# Designing a minibinder against a Streptomyces MmoB/DmpM family protein

The target was an MmoB/DmpM family protein from Streptomyces, possibly a single domain of it.

Target sequence: MGTVSGEEQHNAAKMVGPVIRGTDSELAEAIIVAIEEDNQGKTVEVIDRGGYIRIQVEWECRLTRASLESELGSPYPLSQIESVLTAFAGRMKTTEEQLIWCLERRETGDADS

The starting 63-residue minibinder: HRNYKYTLKKIYIENEDDGTTTPMYGLVIYDGDDEEFILLARFEENEEDAKAYLLRLAKIILQ

This is the structural model for those sequences.
């Protein structure tokens, strides 16, 4: 167990999503656009640091094979994502048809004032 | 500015179609006394390299 220093988080939401290599810019752009399509109604933040690109969404981020293949114009089995997925935030759930990064919301089910 | 507690552990990513799992290293960051609020994972096999990368990423995310 250790500690890491950081700024106080002003946003209460937990941000989740992949961190991908930006070396193949066409693939990286396709992933970004596919995530934007698969998470409509949410703000998708894209932070490009040259060597890698951080894509983050509040609580749940989805990437479907259908959207990615549409953007690439060619088949892309999601198992191939490992070659560009260097890390991710949240818990990752995998099927042949989609990837989901998520964390559980903390419910305040009792009405706190 | 605050200090966040973390642990480094091996985690397993399940393929929900067939139940197979892939091991990797995860950095679990805690919000005070509560449950984890961020889980970062990396596809590296080397624990020391994974920890270094995940700590750098954690600093970026927590800024």

The site on the target comprised the N-terminal stretch from Met1 to Lys14, a patch including Val19, Arg49, Tyr52 and Arg54, and a largely extended segment from Glu82 to Glu96, along with Leu103 and Arg106. All structures and outcomes here were computed rather than measured, so real binding may differ. Each step modified the best design so far, called the parent.

## 1. Leu40Ile and Ile60Asp

Leu40, in the binder's third strand, grazed target Phe88, while Ile60, in its helix, rested against target Tyr52. Predicted binding improved with these substitutions, and both were carried forward. Ile40 packed against target Leu85 and Phe88 and formed a backbone hydrogen bond with Thr86. Asp60 stayed against Tyr52, and binder Tyr53 gained a hydrogen bond to target Arg21. Closer strand pairing may have helped, although neither substitution was tested alone.

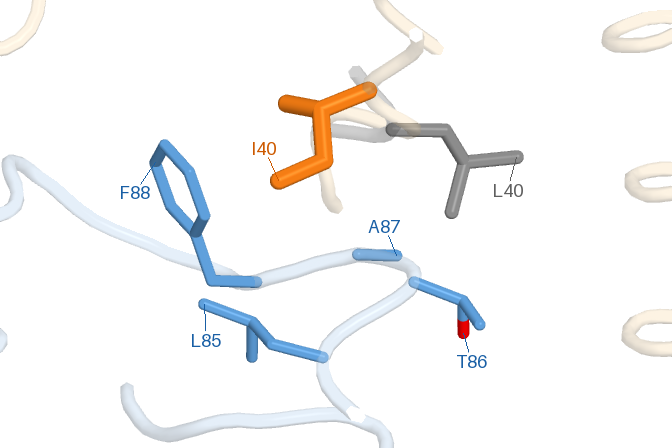
Leu40Ile near target Leu85 to Phe88, with the old side chain gray, the new one orange and target residues blue. The close-ups each come from a single predicted structure, whose polar contacts are dashed; some don't hold up in repeat predictions, and the text doesn't count them.

## 2. Leu57Ile

Leu57, in the binder's helix, lay against target Tyr52 and Thr86. The modelled interaction got weaker with isoleucine, so the parent stayed. Ile57 kept both partners, but binder Tyr4 and Leu62 lost their contacts with target Gln9. Isoleucine branches next to the backbone and suits helices less well than leucine, which may have disturbed the packing nearby.

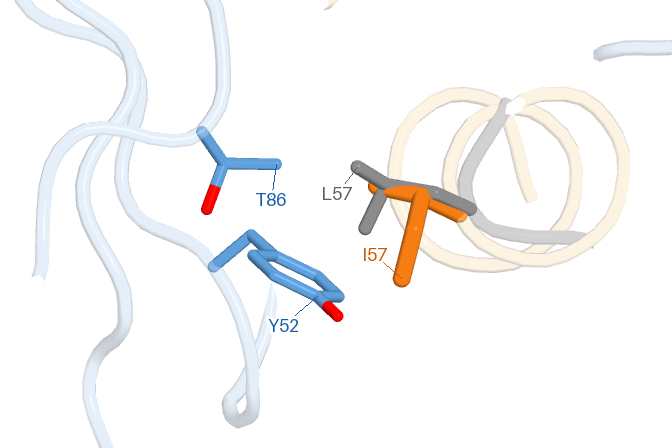
Leu57Ile with target Tyr52 and Thr86.

## 3. Glu14Gln and Leu57Val

Glu14, in the binder's first strand, made a backbone hydrogen bond to target Thr94, and Leu57 touched target Tyr52 and Thr86. The calculation disfavored this pair, and it was dropped. Gln14 preserved the hydrogen bond, whereas Val57 no longer reached Thr86. Valine branches as isoleucine does, so the same helix penalty could apply, though Gln14 may have contributed.

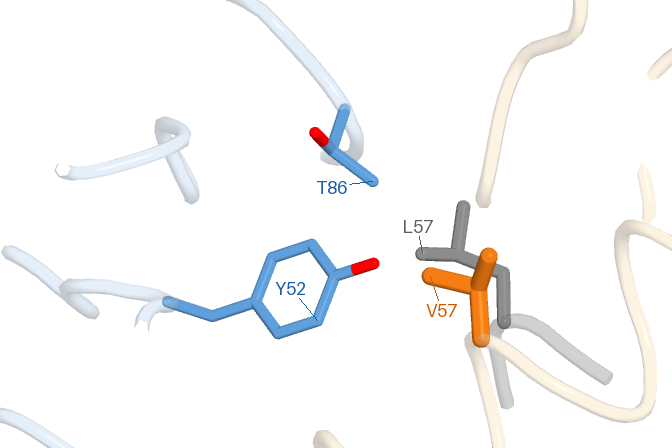
Leu57Val beside target Tyr52 and Thr86.

## 4. Arg2Lys and Asp17Asn

Binder Arg2, in the first strand, paired its backbone with target Gly6 and formed a salt bridge with Glu8. Binder Asp17, in a loop, touched target Thr95 and hydrogen-bonded to the Glu96 backbone. The predicted effect was negative, leaving the parent in place. Lys2 kept the pairing but lost the salt bridge, and Asn17 only brushed Glu96. Binder Glu16 also left target Lys93, although binder Gln63 gained a hydrogen bond to target Arg49. The losses probably outweighed that gain.

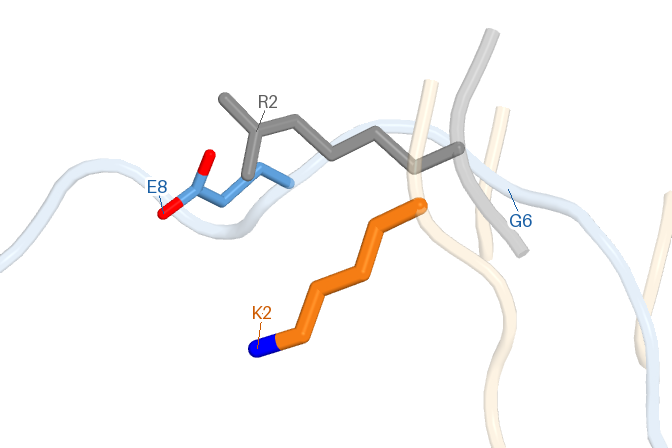
Arg2Lys with target Gly6 and Glu8.

## 5. Leu39Tyr

Leu39, in the binder's third strand, sat against target Ala87. Tyrosine was expected to hurt greatly and was not kept. The binder could no longer be placed reliably on the target, perhaps because a large, rigid ring did not fit where an aliphatic side chain had.

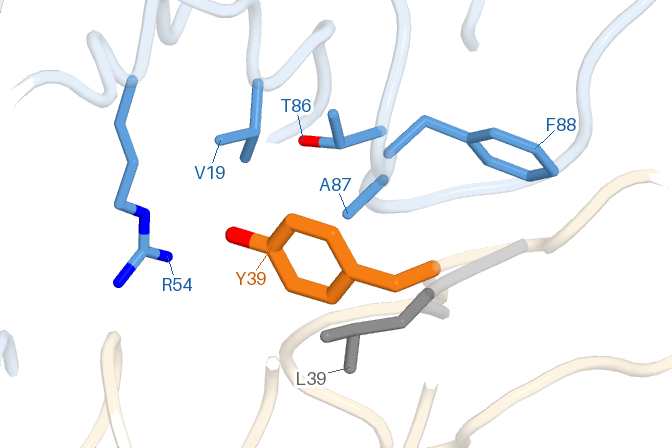
Leu39Tyr overlaid on the parent's pose, with target Val19, Arg54 and Thr86 to Phe88.

## 6. Glu16Leu

Glu16, in a binder loop, touched target Lys93 and shared a backbone hydrogen bond with Thr94. With leucine the modelled interaction got stronger, and this variant became the parent. Leu16 retained those contacts and added packing against target Thr95. A nonpolar side chain plausibly suited the hydrocarbon stem of the lysine and the methyl group of the threonine.

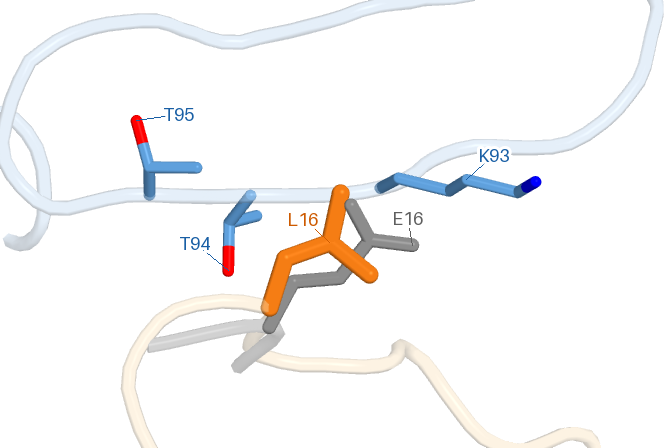
Glu16Leu with target Lys93, Thr94 and Thr95.

## 7. Asn3Gln and Ile40Phe

Asn3, in the binder's first strand, skimmed target Thr3 to Ser5. Binder Ile40 touched target Leu85 and Phe88 and paired with the Thr86 backbone. Predicted binding was sharply reduced, and the parent was retained. Gln3 packed against Ser5 and Phe40 spread across Leu85 to Phe88, but its backbone bond to Thr86 was gone. Contacts gained elsewhere did not compensate. The ring may have pushed the strands apart, though its effect was not isolated.

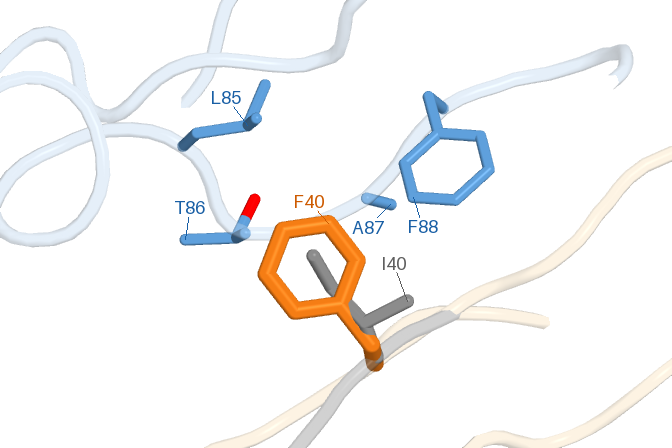
Ile40Phe alongside target Leu85 to Phe88.

## 8. His1Arg

His1, at the binder's N-terminus, made only glancing contact with target Gly6 and Glu7. Arginine was disfavored by the calculation and discarded. It found no steady partner, and the pose shifted, with binder Glu14 gaining a backbone bond to target Met92. The contacts offered no clear explanation.

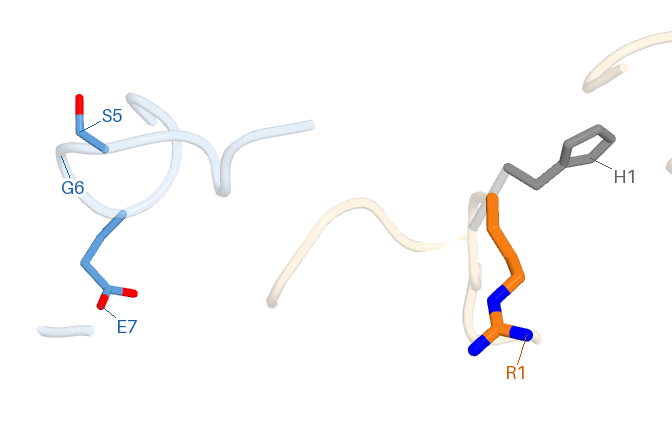
His1Arg near target Ser5, Gly6 and Glu7.

## 9. Thr7Tyr

Thr7, in the binder's first strand, lightly touched target Met1. The modelled interaction got much weaker, so threonine stayed. Tyr7 had no lasting target contact, and the binder shifted. Binder Glu14 and Ile61 gained contacts with target Met92 and Val19, respectively, but Ile40 lost its backbone bond to target Thr86. As in step 7, disrupted strand pairing may have been costly.

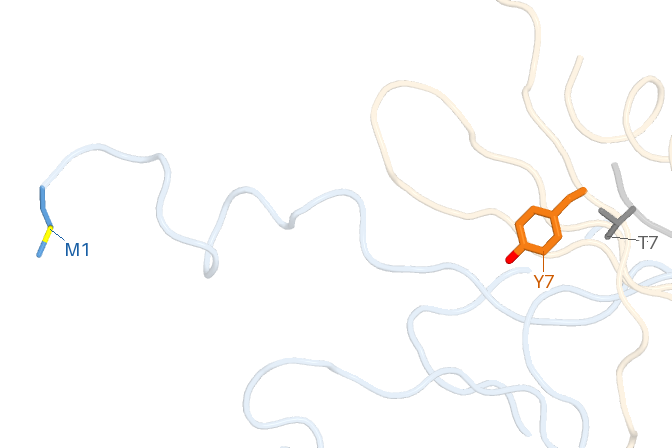
Thr7Tyr with target Met1.

## 10. Lys5Met and Asp34Pro

Binder Lys5, in the first strand, brushed target Gly2 and Thr3, and binder Asp34, in a loop, scarcely reached target Ala13. The predicted effect was strongly negative, and neither substitution was kept. No dependable pose emerged. Proline may have distorted the loop by restricting its backbone, but the parent's faint contacts did not explain the result.

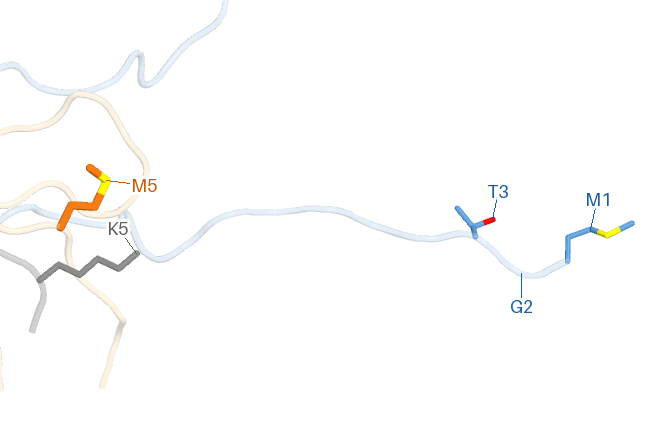
Lys5Met near target Met1, Gly2 and Thr3.

## 11. Arg42Ser

Arg42, in the binder's third strand, had marginal contact with target Glu82. Serine was expected to help, and it entered the parent. Ser42 only grazed target Thr86 and Ala87, so direct contacts did not account for the gain. In the starting design Arg42 had been close to target Arg21, suggesting that removing positive charge or bulk eased the strand's approach.

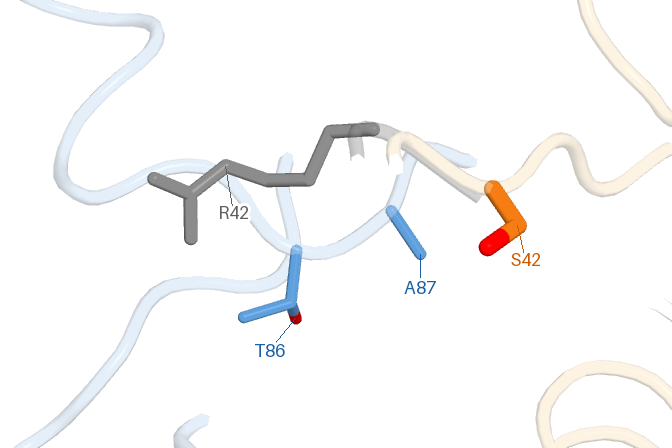
Arg42Ser with target Thr86 and Ala87.

## 12. Tyr6Arg

Tyr6, in the binder's first strand, paired with the backbone of target Gly2 and lay across Gly2, Thr3 and Val4. The calculation heavily disfavored arginine, and the parent stood. The variant's placement was uncertain. A flexible, charged side chain probably could not replace the flat surface that the ring offered these small residues.

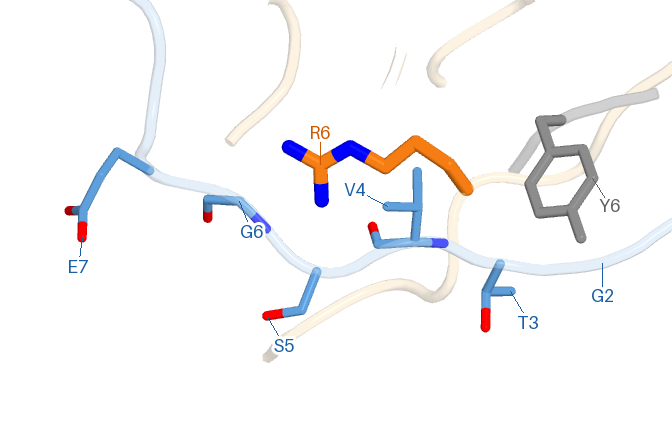
Tyr6Arg overlaid on the parent's pose, with target Gly2 to Glu7.

## 13. Arg2Tyr and Tyr6Gln

Binder Arg2 paired with target Gly6 and leaned on Glu8, while binder Tyr6 covered target Gly2 to Val4. Replacing both greatly reduced predicted binding, and the variant was set aside. It had no reliable pose. Loss of the ring at position 6 would fit step 12, although Arg2Tyr could share the responsibility.

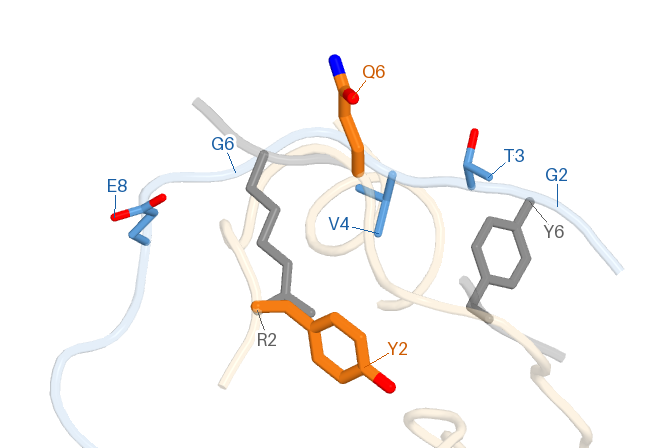
Arg2Tyr and Tyr6Gln overlaid on the parent's pose, with target Gly2 to Val4, Gly6 and Glu8.

## 14. Asp17Lys and Glu36Ile

Both positions lay in binder loops. Asp17 touched target Thr95 and hydrogen-bonded to the backbone of Glu96, close to that residue's like charge. Glu36 made a backbone hydrogen bond to target Lys14 and a salt bridge with Arg91. The modelled interaction got far weaker, and the parent was kept. Lys17 formed a salt bridge with Glu96 and Ile36 touched target Ala12, but the earlier hydrogen bonds and the Arg91 bridge disappeared. Those apparently mattered more than the new charge pair and the contacts gained elsewhere.

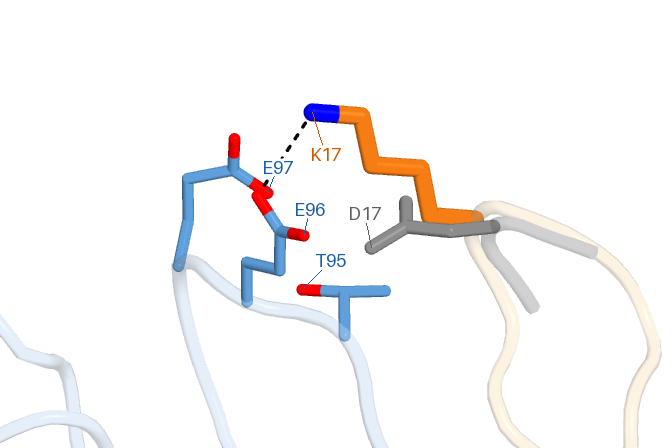
Asp17Lys with target Thr95, Glu96 and Glu97.

## 15. Tyr4Met and Asn15Thr

In the binder's first strand, Tyr4 paired with target Val4, covered Gly6 and hydrogen-bonded to the backbones of Glu7 and Gln9. Binder Asn15 just reached target Thr94. These substitutions were expected to hurt severely and were dropped. No trustworthy pose was found. Methionine lacks tyrosine's ring and hydroxyl, a plausible cause, though Asn15Thr was not tested separately.

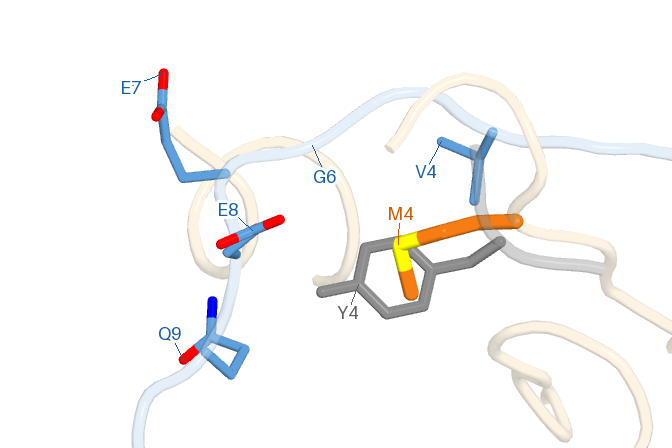
Tyr4Met overlaid on the parent's pose, with target Val4 and Gly6 to Gln9.

## 16. Asn3Asp and Phe43Ala

Binder Asn3 grazed target Val4 and Ser5. Phe43, in the loop after the binder's third strand, packed against target Glu82, Leu85, Thr86 and Phe88 and paired with the Thr86 backbone. The predicted effect was negative, so the parent remained. Asp3 hydrogen-bonded to Ser5 and binder Phe37 met target Arg54, but Ala43 held no steady contact. Its methyl group was probably too small to stand in for the ring.

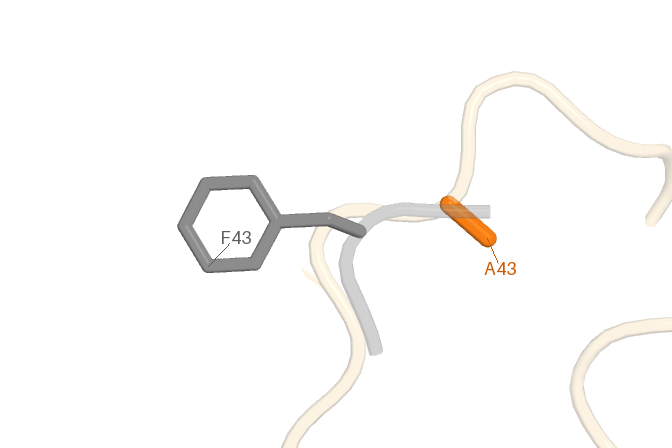
Phe43Ala, with no target residue close enough to be drawn.

## 17. Leu39Ile and Tyr53Phe

By this stage, binder Leu39 paired with the backbone of target Gly90 and touched Arg91 and Leu103. Tyr53, in the binder's helix, lay against target Tyr52, Thr86 and Ala87 and hydrogen-bonded to Thr86. The calculation favored the pair, and both were kept. Ile39 preserved the pairing and packed against Gly90 and Leu103, while Phe53 retained Tyr52 and Ala87. Isoleucine's preference for strands or the less polar ring may have helped, but their effects could not be separated.

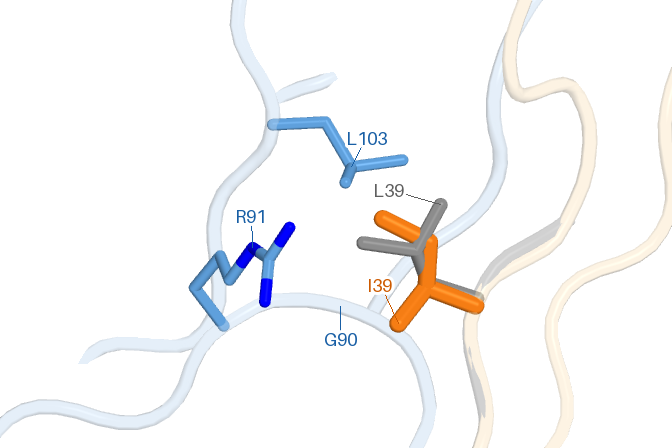
Leu39Ile with target Gly90, Arg91 and Leu103.

## The resulting design

The best design came from step 17 and carried Glu16Leu, Leu39Ile, Leu40Ile, Arg42Ser, Tyr53Phe and Ile60Asp. Its predicted binding was greatly improved over the start, and its interface was modelled with confidence.

Final sequence: HRNYKYTLKKIYIENLDDGTTTPMYGLVIYDGDDEEFIIIASFEENEEDAKAFLLRLAKDILQ

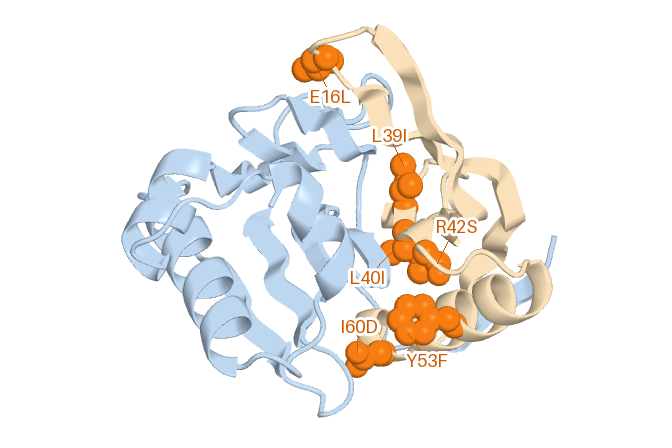
The final complex, with the target pale blue, the binder pale orange and side chains that differ from the start as orange spheres.

## What this target wants from a binder

The predictions favored backbone pairing along two target segments, supported by well-fitted side chains. Along the target's N-terminus, they favored aromatic Tyr4 and Tyr6 in the binder, with Arg2 reaching target Glu8. Along target Thr86 to Thr94, binder Glu14, Leu16, Ile39, Ala41 and Phe43 supplied the pairing. Here the preference was for aliphatic side chains at binder positions 16, 39 and 40, a small residue at 42 and a ring at 43. Only Leu16 and Ser42 were shown to be favorable as single substitutions.

In the binder's helix, the favored design placed Phe53 and Leu57 against target Tyr52. Its acidic residues met the target's arginines: Asp60 bridged to Arg49 and Arg54, Glu36 to Arg91, and Asp31 to Arg106.

The predictions disfavored tyrosine at binder positions 7 and 39, arginine at 1 and 6, and branching next to the backbone at 57. Paired substitutions also argued, less directly, against phenylalanine at 40, proline at 34, and removing Tyr4, Phe43, Asp17 or Glu36. New contacts generally did not help predicted binding when they came at the expense of existing backbone hydrogen bonds.